# Reading the interface between a minibinder and GreA

The starting design is a helical minibinder of 69 residues that lays its second helix against the target, transcription elongation factor GreA. Every structure and outcome here is computed, with no binding measurement behind it.

Target sequence: MSTIPITKRGAEMLKDELQRLKTKERPAVVNAIAEARAQGDLSENADYDAAKERQGFIEGRILEIESKLAAAQVIDPAGLDADGRIVFGATIDLEDLDSGKPVTYQIVGDDEADLDSGKISISSPIARALIGKYEGDVATVVAPGGEREYEVRAVKYL

Starting design: SILEAVERFFEEYLEPGDVYFAFVMLFVLIKNLSREERKEIYRELAERFPELREEFEEMIEEEERRERQ

The two are predicted to dock like this:
């Protein structure tokens, strides 16, 4: 089983969701099934069908989270001191050399990615180009649409 | 040890030929080591994984260049 990186905050959020699913959602849906079954004719029971569908989502999500946490290496960016090197969890101030525009990204685990908040997946082409680089370096991102160059203006661990 | 942990990641990720995540984990594990300690790890890894020798030798050169700054 291959180890995957996840931030401390990402792991905490998964653990919180797992606890909620196990202690609240799962018992609630088991009770909803029992109540629907007590109504009698299950062949035309919309409450039973909805409860069974929700149970499937809950159990599937529990298994998914457990698998991810079992494979995870948890990394706290706030404790990093990487001597100016970009490593997992870095927040990087970049300049897009084609447009001249600044952009800031944080490199996070695959399940934590959210471009709207500036979080890029460790697996993304831009993260692959940035890992191991230093402040002042130029990273070349190669993607099917061509090459794009970014200058690393600052590396921070927040 | 750090070296043993890093060697395990490289063993895991050499197949199917994408060692990117091994380098990701390497950089995290060595983050607080001195420059000399990092260079020693690169030398050991270059010996253990000769198919990556050029990469580790380049990383040693980068450490030496940055030492002069």
């Amino acid at each position: 089983m291959s180890t995957i990186p996840i931030t401390k905050r990402g792991a905490e959020m998964l653990k919180d969701e797992l606890q909620r699913l196990k202690t609240k959602e799962r018992p609630a849906v088991v009770n909803a099934i029992a109540e629907a079954r007590a109504q009698g004719d299950l062949s035309e029971n919309a409450d039973y069908d909805a409860a069974k569908e929700r149970q499937g989502f809950i159990e599937g999500r529990i298994l998914e989270i457990e698998s991810k946490l079992a494979a995870a290496q948890v990394i706290d960016p706030a404790g990093l001191d990487a001597d100016g090197r970009i490593v997992f969890g870095a927040t990087i101030d970049l300049e897009d050399l084609d447009s001249g525009k600044p952009v800031t990204y944080q490199i996070v685990g695959d399940d934590e990615a959210d471009l709207d908040s500036g979080k890029i997946s460790i697996s993304s082409p831009i993260a692959r180009a940035l890992i191991g680089k230093y402040e002042g370096d130029v990273a070349t991102v190669v993607a099917p649409g061509g090459e794009r160059e970014y200058e690393v203006r600052a590396v921070k661990y927040l | 040890s750090i070296l043993e942990a890093v060697e395990r990641f490289f063993e895991e990720y050499l197949e199917p030929g994408d060692v990117y995540f091994a380098f990701v984990m390497l950089f995290v594990l060595i983050k607080n080591l001195s420059r000399e300690e990092r260079k020693e790890i690169y030398r050991e890894l270059a010996e253990r994984f000769p198919e990556l020798r050029e990469e580790f030798e380049e990383m040693i050169e980068e450490e030496e260049r940055r030492e002069r700054q």

On that helix, Tyr20, Phe21 and Val24 gather around target Ile122, while Phe27 rests against target Arg85, Val87, Ile131 and Gly132. The first helix meets the target's N-terminus. Binder Asp18 pairs with target Arg128, binder Arg35 and Arg38 with target Asp83, and binder Glu63 with target Arg85.

All changes are to the binder. Each variant is built on the running best, initially this design, and compared with it.

## Tyr13 to Val, Phe27 to Asn, Glu63 to Asp

Tyr13 hydrogen-bonds to target Thr3's backbone, Phe27 covers target Val87 and Ile131, and Glu63 pairs with target Arg85. What happens when all three shrink?

Prediction: A large loss, with no reliable placement on the target. A polar asparagine probably suits that hydrophobic patch poorly, though any of the changes could contribute.

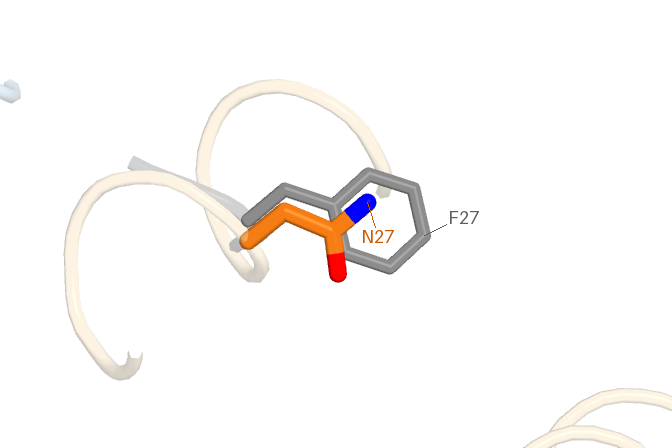
Phe27 to Asn, with the old binder overlaid on the new pose, the old side chain gray, the new orange, and no target residue (otherwise blue) near enough to draw. The close-ups each come from a single predicted structure, whose polar contacts are dashed; the discussion ignores those that don't recur across predictions.

## Tyr13 to His, Tyr20 to Asp, Met25 to Phe, Lys31 to Ala

On the target, Ser2 and Thr3 meet binder Tyr13, Ile122 and Arg128 meet Tyr20, Gln73 meets Met25, and Leu80 meets Lys31. How does replacing these four binder residues turn out?

Prediction: This variant is expected to be a much weaker binder. Its position is uncertain, so contacts cannot tell us why.

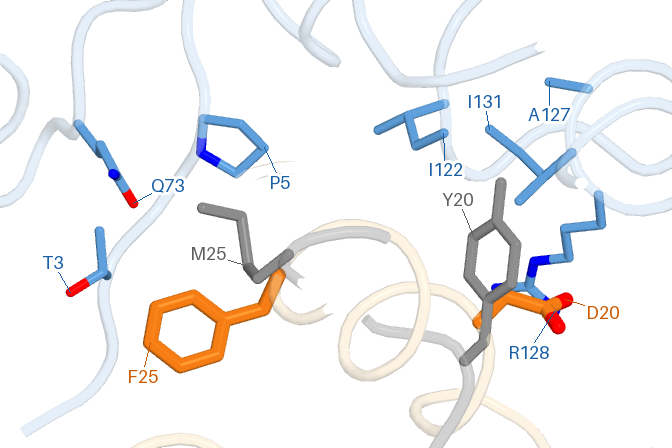
Tyr20 to Asp and Met25 to Phe, with target residues including Gln73, Ile122 and Arg128.

## Tyr13 to His, Phe27 to Ala

Tyr13 lies against target Ser2, and Phe27 against the patch around target Val87. What do histidine and alanine do in their places?

Prediction: Binding is expected to be far weaker, and no dependable pose emerges. Alanine plausibly leaves the patch uncovered, although its effect is not separated from histidine's.

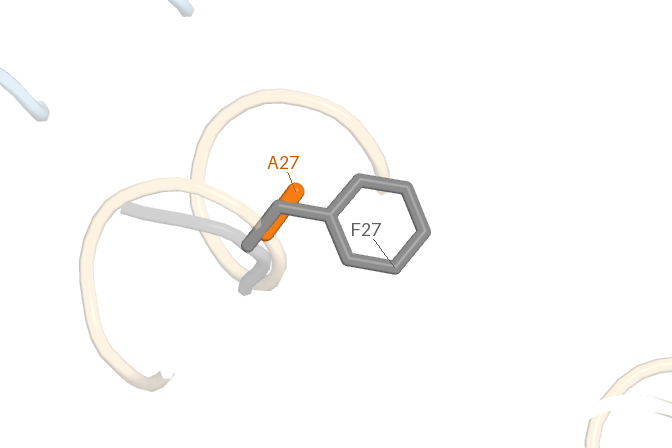
Phe27 to Ala, with the old binder overlaid on the new pose and no target residue within drawing distance.

## Phe21 to Met, Glu44 to Gln

Phe21 touches target Ile122, while Glu44, on the third helix, has no regular partner. What follows from exchanging a ring for a flexible chain and removing a charge?

Prediction: About the same binding, so neither change is kept. Met21 meets target Pro5 instead, apparently trading one hydrophobic contact for another, and Gln44 stays clear of the target.

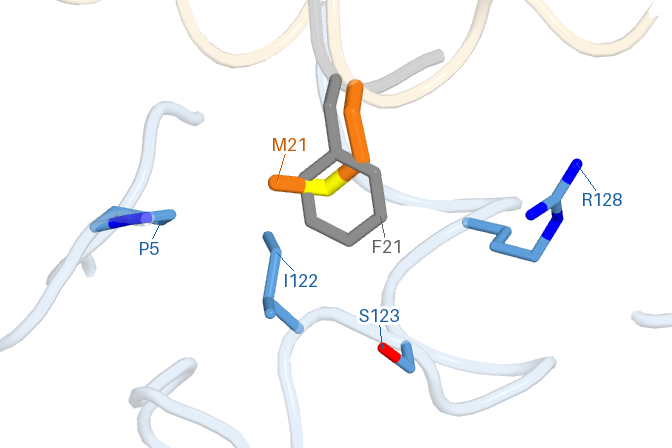
Phe21 to Met, beside target Pro5, Ile122, Ser123 and Arg128.

## Arg38 to His, Tyr42 to Asp, Glu63 to Leu

Arg38 pairs with target Asp83 but sits near the like charge of target Arg85, which binder Tyr42 and Glu63 both engage. How does this polar network respond?

Prediction: A weaker binder is expected. His38 and Leu63 only graze the target, Asp42 loses touch, and some second-helix packing disappears. The lost salt bridges and hydrogen bond likely outweigh any relief from repulsion.

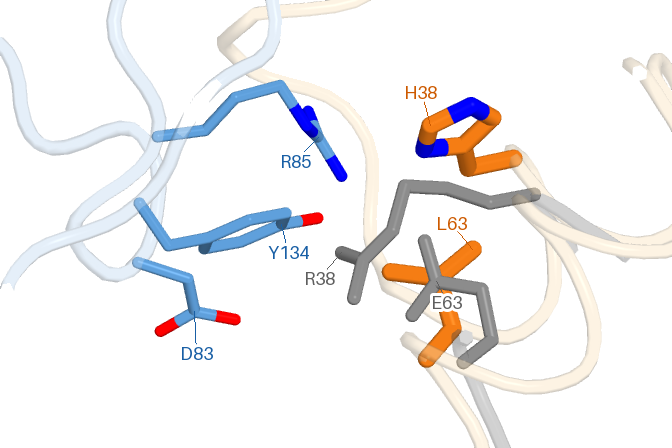
Glu63 to Leu and Arg38 to His, with target Asp83, Arg85 and Tyr134.

## Leu14 to Pro, Val24 to Thr, Lys31 to Ser, Arg66 to Lys

Leu14 has no lasting target contact, Val24 touches target Ile122 and Ile131, Lys31 target Leu80, and Arg66 target Tyr134. Where does this combination lead?

Prediction: Binding is essentially unchanged, and the running best stays. Thr24 keeps target Ile122, Ser31 meets target Ala82, Lys66 keeps target Tyr134, and Pro14 brushes target Ser2. New packing against target Ile75 and Val87 may offset what is lost.

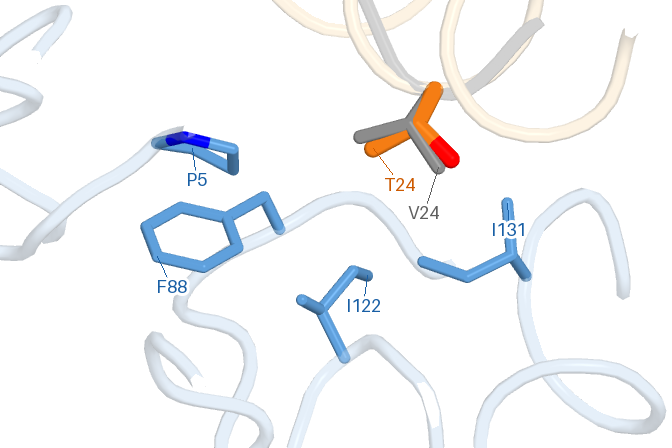
Val24 to Thr, among target Pro5, Phe88, Ile122 and Ile131.

## Val6 to Ala, Pro16 to Leu, Phe21 to Met, Met59 to Leu

Of these residues, only Phe21 consistently touches the target, at Ile122. Do changes mostly outside the interface matter?

Prediction: This variant is expected to be a stronger binder and becomes the running best. Met21 again meets target Pro5, and Leu16 skims target Ser2. The contacts explain little. Met21 appeared earlier without a gain, so the other changes may help, perhaps by steadying the binder's helices.

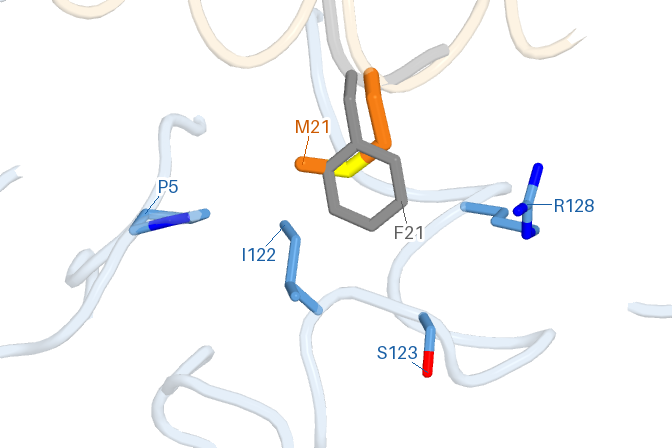
Phe21 to Met, with target Pro5, Ile122, Ser123 and Arg128.

## Val24 to Leu, Glu63 to Asp

Val24 sits against target Ile122 and Ile131, and Glu63 bridges to target Arg85. What if the first grows and the second shortens?

Prediction: No appreciable difference, and neither is retained. Leu24 keeps both partners, while Asp63 seems too short for the salt bridge. A new hydrogen bond from binder Asn32 to target Asp81's backbone may compensate.

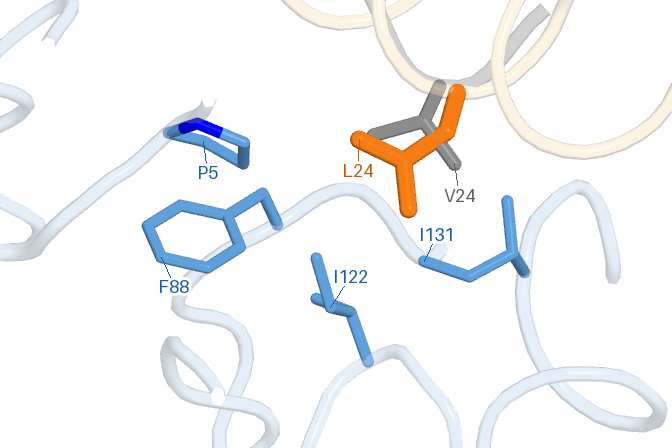
Val24 to Leu, among target Pro5, Phe88, Ile122 and Ile131.

## Tyr20 to Phe, Met25 to Phe

Tyr20 hydrogen-bonds to target Ile122's backbone, and Met25 lies on target Pro5 and Gln73. What does phenylalanine do at each?

Prediction: Binding holds level, leaving the running best in place. Phe20 keeps its packing without the hydrogen bond, while Phe25 also reaches target Thr3 and Ile4. A small loss and a small gain may cancel.

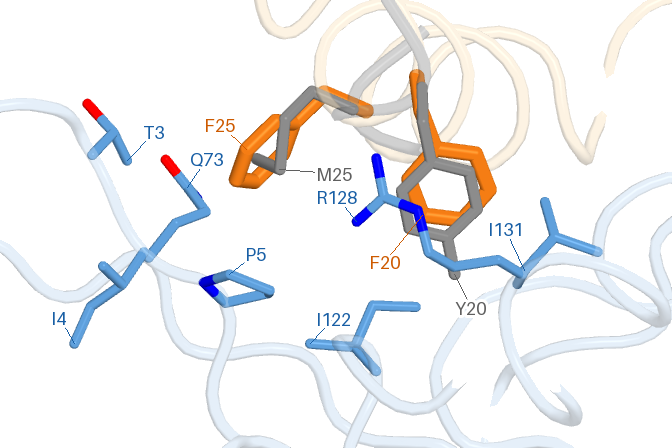
Tyr20 to Phe and Met25 to Phe, with target residues including Pro5, Gln73, Ile122 and Arg128.

## Arg8 to Phe, Val24 to Ile, Asn32 to Lys

Arg8 has no steady partner, Val24 touches target Ile122 and Ile131, and loop residue Asn32 shares a backbone hydrogen bond with target Asp81. How does this trio fare?

Prediction: A large loss in binding, without a trustworthy pose. Branched isoleucine might fit awkwardly, or lysine might disturb the loop, but the cause is unresolved.

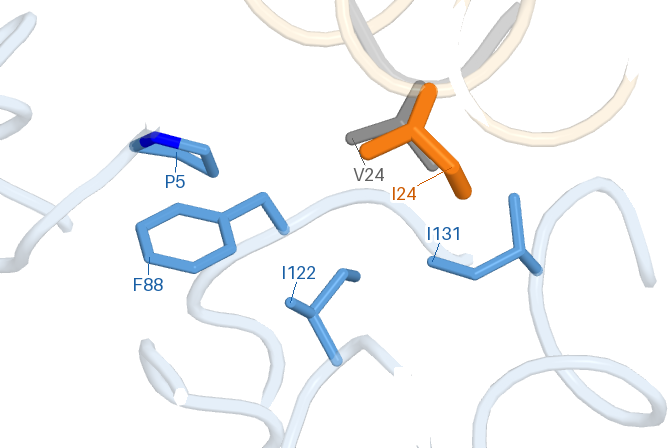
Val24 to Ile, with target Pro5, Phe88, Ile122 and Ile131.

## Tyr13 to His, Met25 to Phe

Tyr13 bonds to target Thr3's backbone, and Met25 contacts target Pro5 and Gln73. What comes of pairing these two changes?

Prediction: A slight gain, and both enter the running best. His13 only brushes target Ser2, but Phe25 spreads across target Thr3, Ile4, Pro5 and Gln73, and binder Met21 adds target Ile122. The broader packing is a plausible reason.

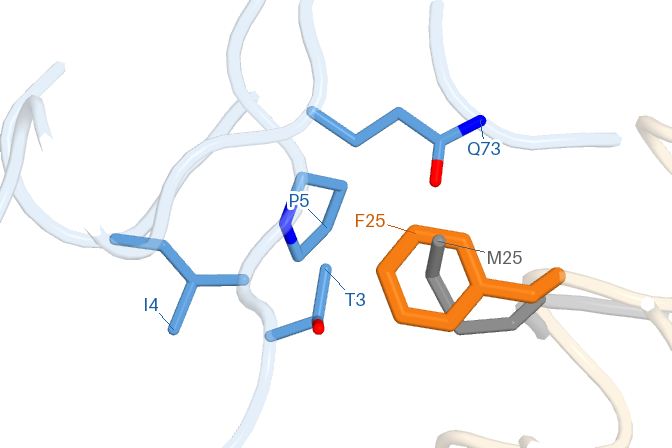
Met25 to Phe, beside target Thr3, Ile4, Pro5 and Gln73.

## Tyr20 to Met, Phe27 to His

Tyr20 and Phe27 both lean on target Ile131, and Phe27 also covers target Val87. How do methionine and histidine compare?

Prediction: A far weaker binder is expected, with no settled position. Histidine keeps a ring but is smaller and more polar, which may suit the patch badly. Met20 could also contribute.

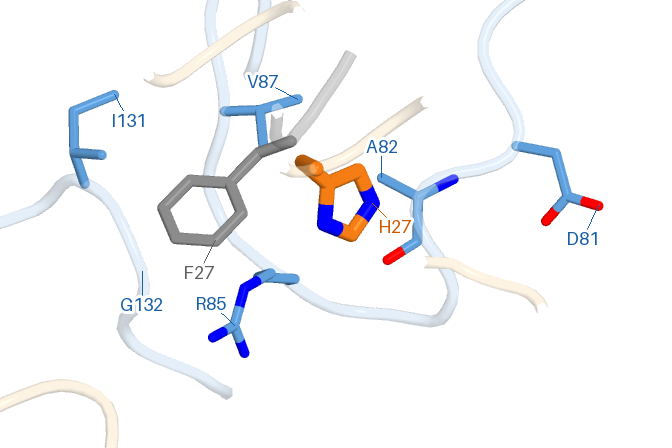
Phe27 to His, with target residues including Arg85, Val87, Ile131 and Gly132.

## Phe27 to Val, Glu63 to Phe

Phe27 rests against target Arg85 and its hydrophobic neighbours, while Glu63 pairs with that arginine's charge. What if both replacements are hydrophobic?

Prediction: The loss is large, and the complex cannot be modelled with confidence. Valine may lack the ring's reach, and Phe63 cannot form a salt bridge.

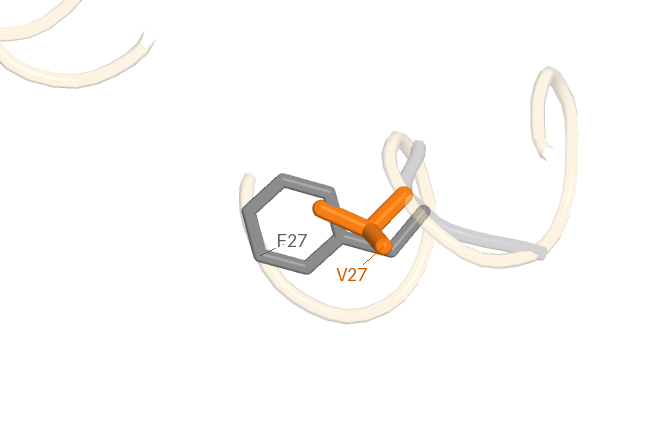
Phe27 to Val, with the old binder overlaid on the new pose and no target residue near enough to show.

## Tyr20 to Asp, Ile30 to Val, Lys31 to Ala

Tyr20 contacts target Ile122, Arg128 and Ile131, Ile30 grazes target Arg85, and Lys31 touches target Leu80 and Ala82. What do smaller side chains bring?

Prediction: This variant is expected to be a slightly stronger binder and becomes the running best. Asp20 forms a salt bridge with target Arg128, perhaps making up for the ring. Ala31 keeps target Ala82, Val30 has no regular contact, and binder Glu12 and His13 gain hydrogen bonds to target Thr3.

His13, Asp20, Phe25 and Ala31 together give a large predicted loss in the starting design, yet all are present here. Their effect appears to depend on the surrounding sequence.

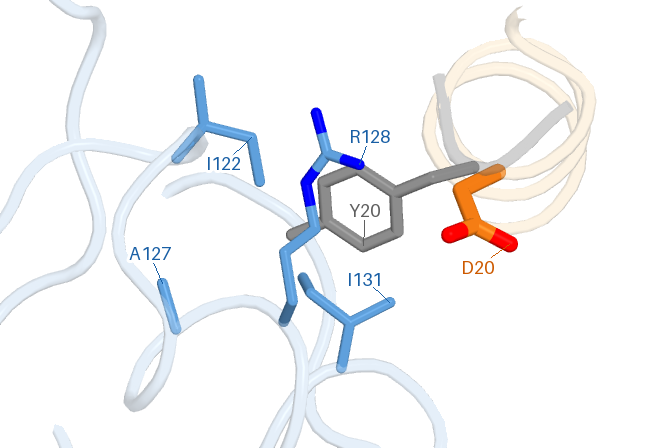
Tyr20 to Asp, with target Ile122, Ala127, Arg128 and Ile131.

## Glu15 to Ala, Asp20 to Pro, Asn32 to Arg

Glu15 has no lasting partner, Asp20 pairs with target Arg128, and Asn32 bonds to the backbone of target Gly79 and Asp81. Does rearranging the charges shift the balance?

Prediction: Binding stays much the same, and nothing is carried forward. Pro20 rests against target Arg128, and Arg32 still bonds to both backbone partners. Packing may stand in for the salt bridge.

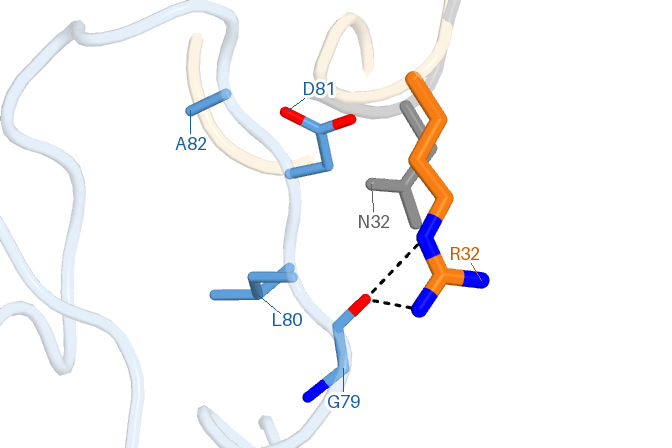
Asn32 to Arg, beside target Gly79, Leu80, Asp81 and Ala82.

## Met21 to Ile, Asn32 to Arg

Met21 spans target Pro5 and Ile122, and Asn32 holds target Gly79 and Asp81. What happens when isoleucine accompanies the arginine?

Prediction: A much weaker binder is expected. Arg32 stays on the target loop, but Ile21 loses both partners, and binder Asp18 loses its bridge to target Arg128. Since Arg32 is tolerated in the previous variant, suspicion falls on the shorter, branched isoleucine, without proof.

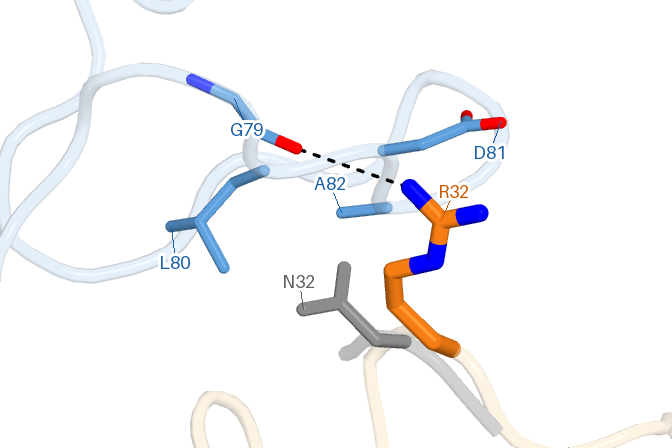
Asn32 to Arg, with target Gly79, Leu80, Asp81 and Ala82.

## Asp20 to Gln, Phe27 to Trp

Asp20 pairs with target Arg128, and Phe27 covers target Arg85, Val87, Ile131 and Gly132. What do a neutral amide and a larger ring offer?

Prediction: A loss in binding. Gln20 hydrogen-bonds to target Arg128 and Trp27 keeps the same partners, but binder Tyr42 no longer bonds to target Arg85. The missing charge, the extra bulk or both may be responsible.

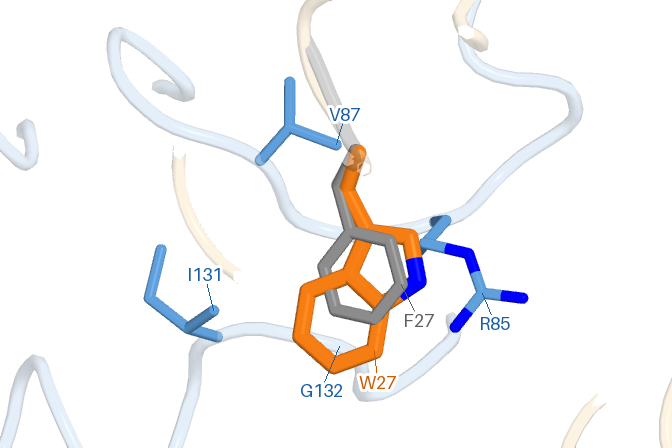
Phe27 to Trp, with target Arg85, Val87, Ile131 and Gly132.

## What GreA asks of a binder

The overall best carries Val6 to Ala, Tyr13 to His, Pro16 to Leu, Tyr20 to Asp, Phe21 to Met, Met25 to Phe, Ile30 to Val, Lys31 to Ala and Met59 to Leu. It is expected to be a far stronger binder than the start, with a confidently modelled interface.

Final design: SILEAAERFFEEHLELGDVDMAFVFLFVLVANLSREERKEIYRELAERFPELREEFEELIEEEERRERQ

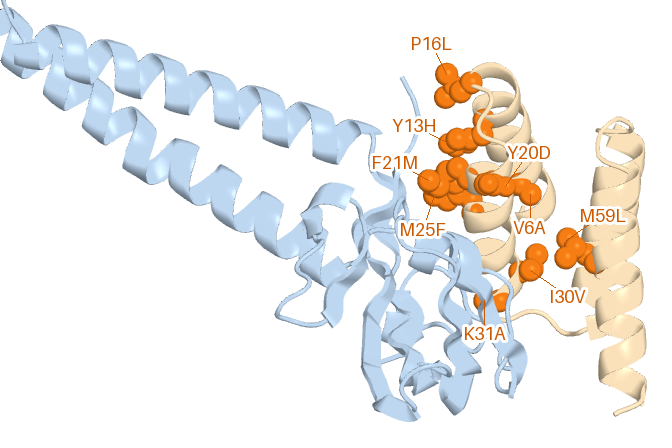
The final complex, with the target pale blue, the binder pale orange and side chains that differ from the start as orange spheres.

The predictions favor a hydrophobic face on the binder's second helix, with Phe27 over target Val87 and Ile131, flexible Met21 between target Pro5 and Ile122, and broad Phe25 along the target's N-terminal stretch. Every variant replacing Phe27 shows a predicted loss, although none changes it alone. Binder position 24 accepts valine, threonine or leucine, and position 31 can be small. Position 20 can meet target Arg128 through charge or packing, depending on context.

Around that face, they favor complementary polar groups: binder Asp18 by target Arg128, binder Arg35 and Arg38 by target Asp83, and binder Tyr42, Glu62 and Glu63 around target Arg85. They argue against dismantling that network, against replacing Phe27 and, more tentatively, against isoleucine at binder positions 21 and 24.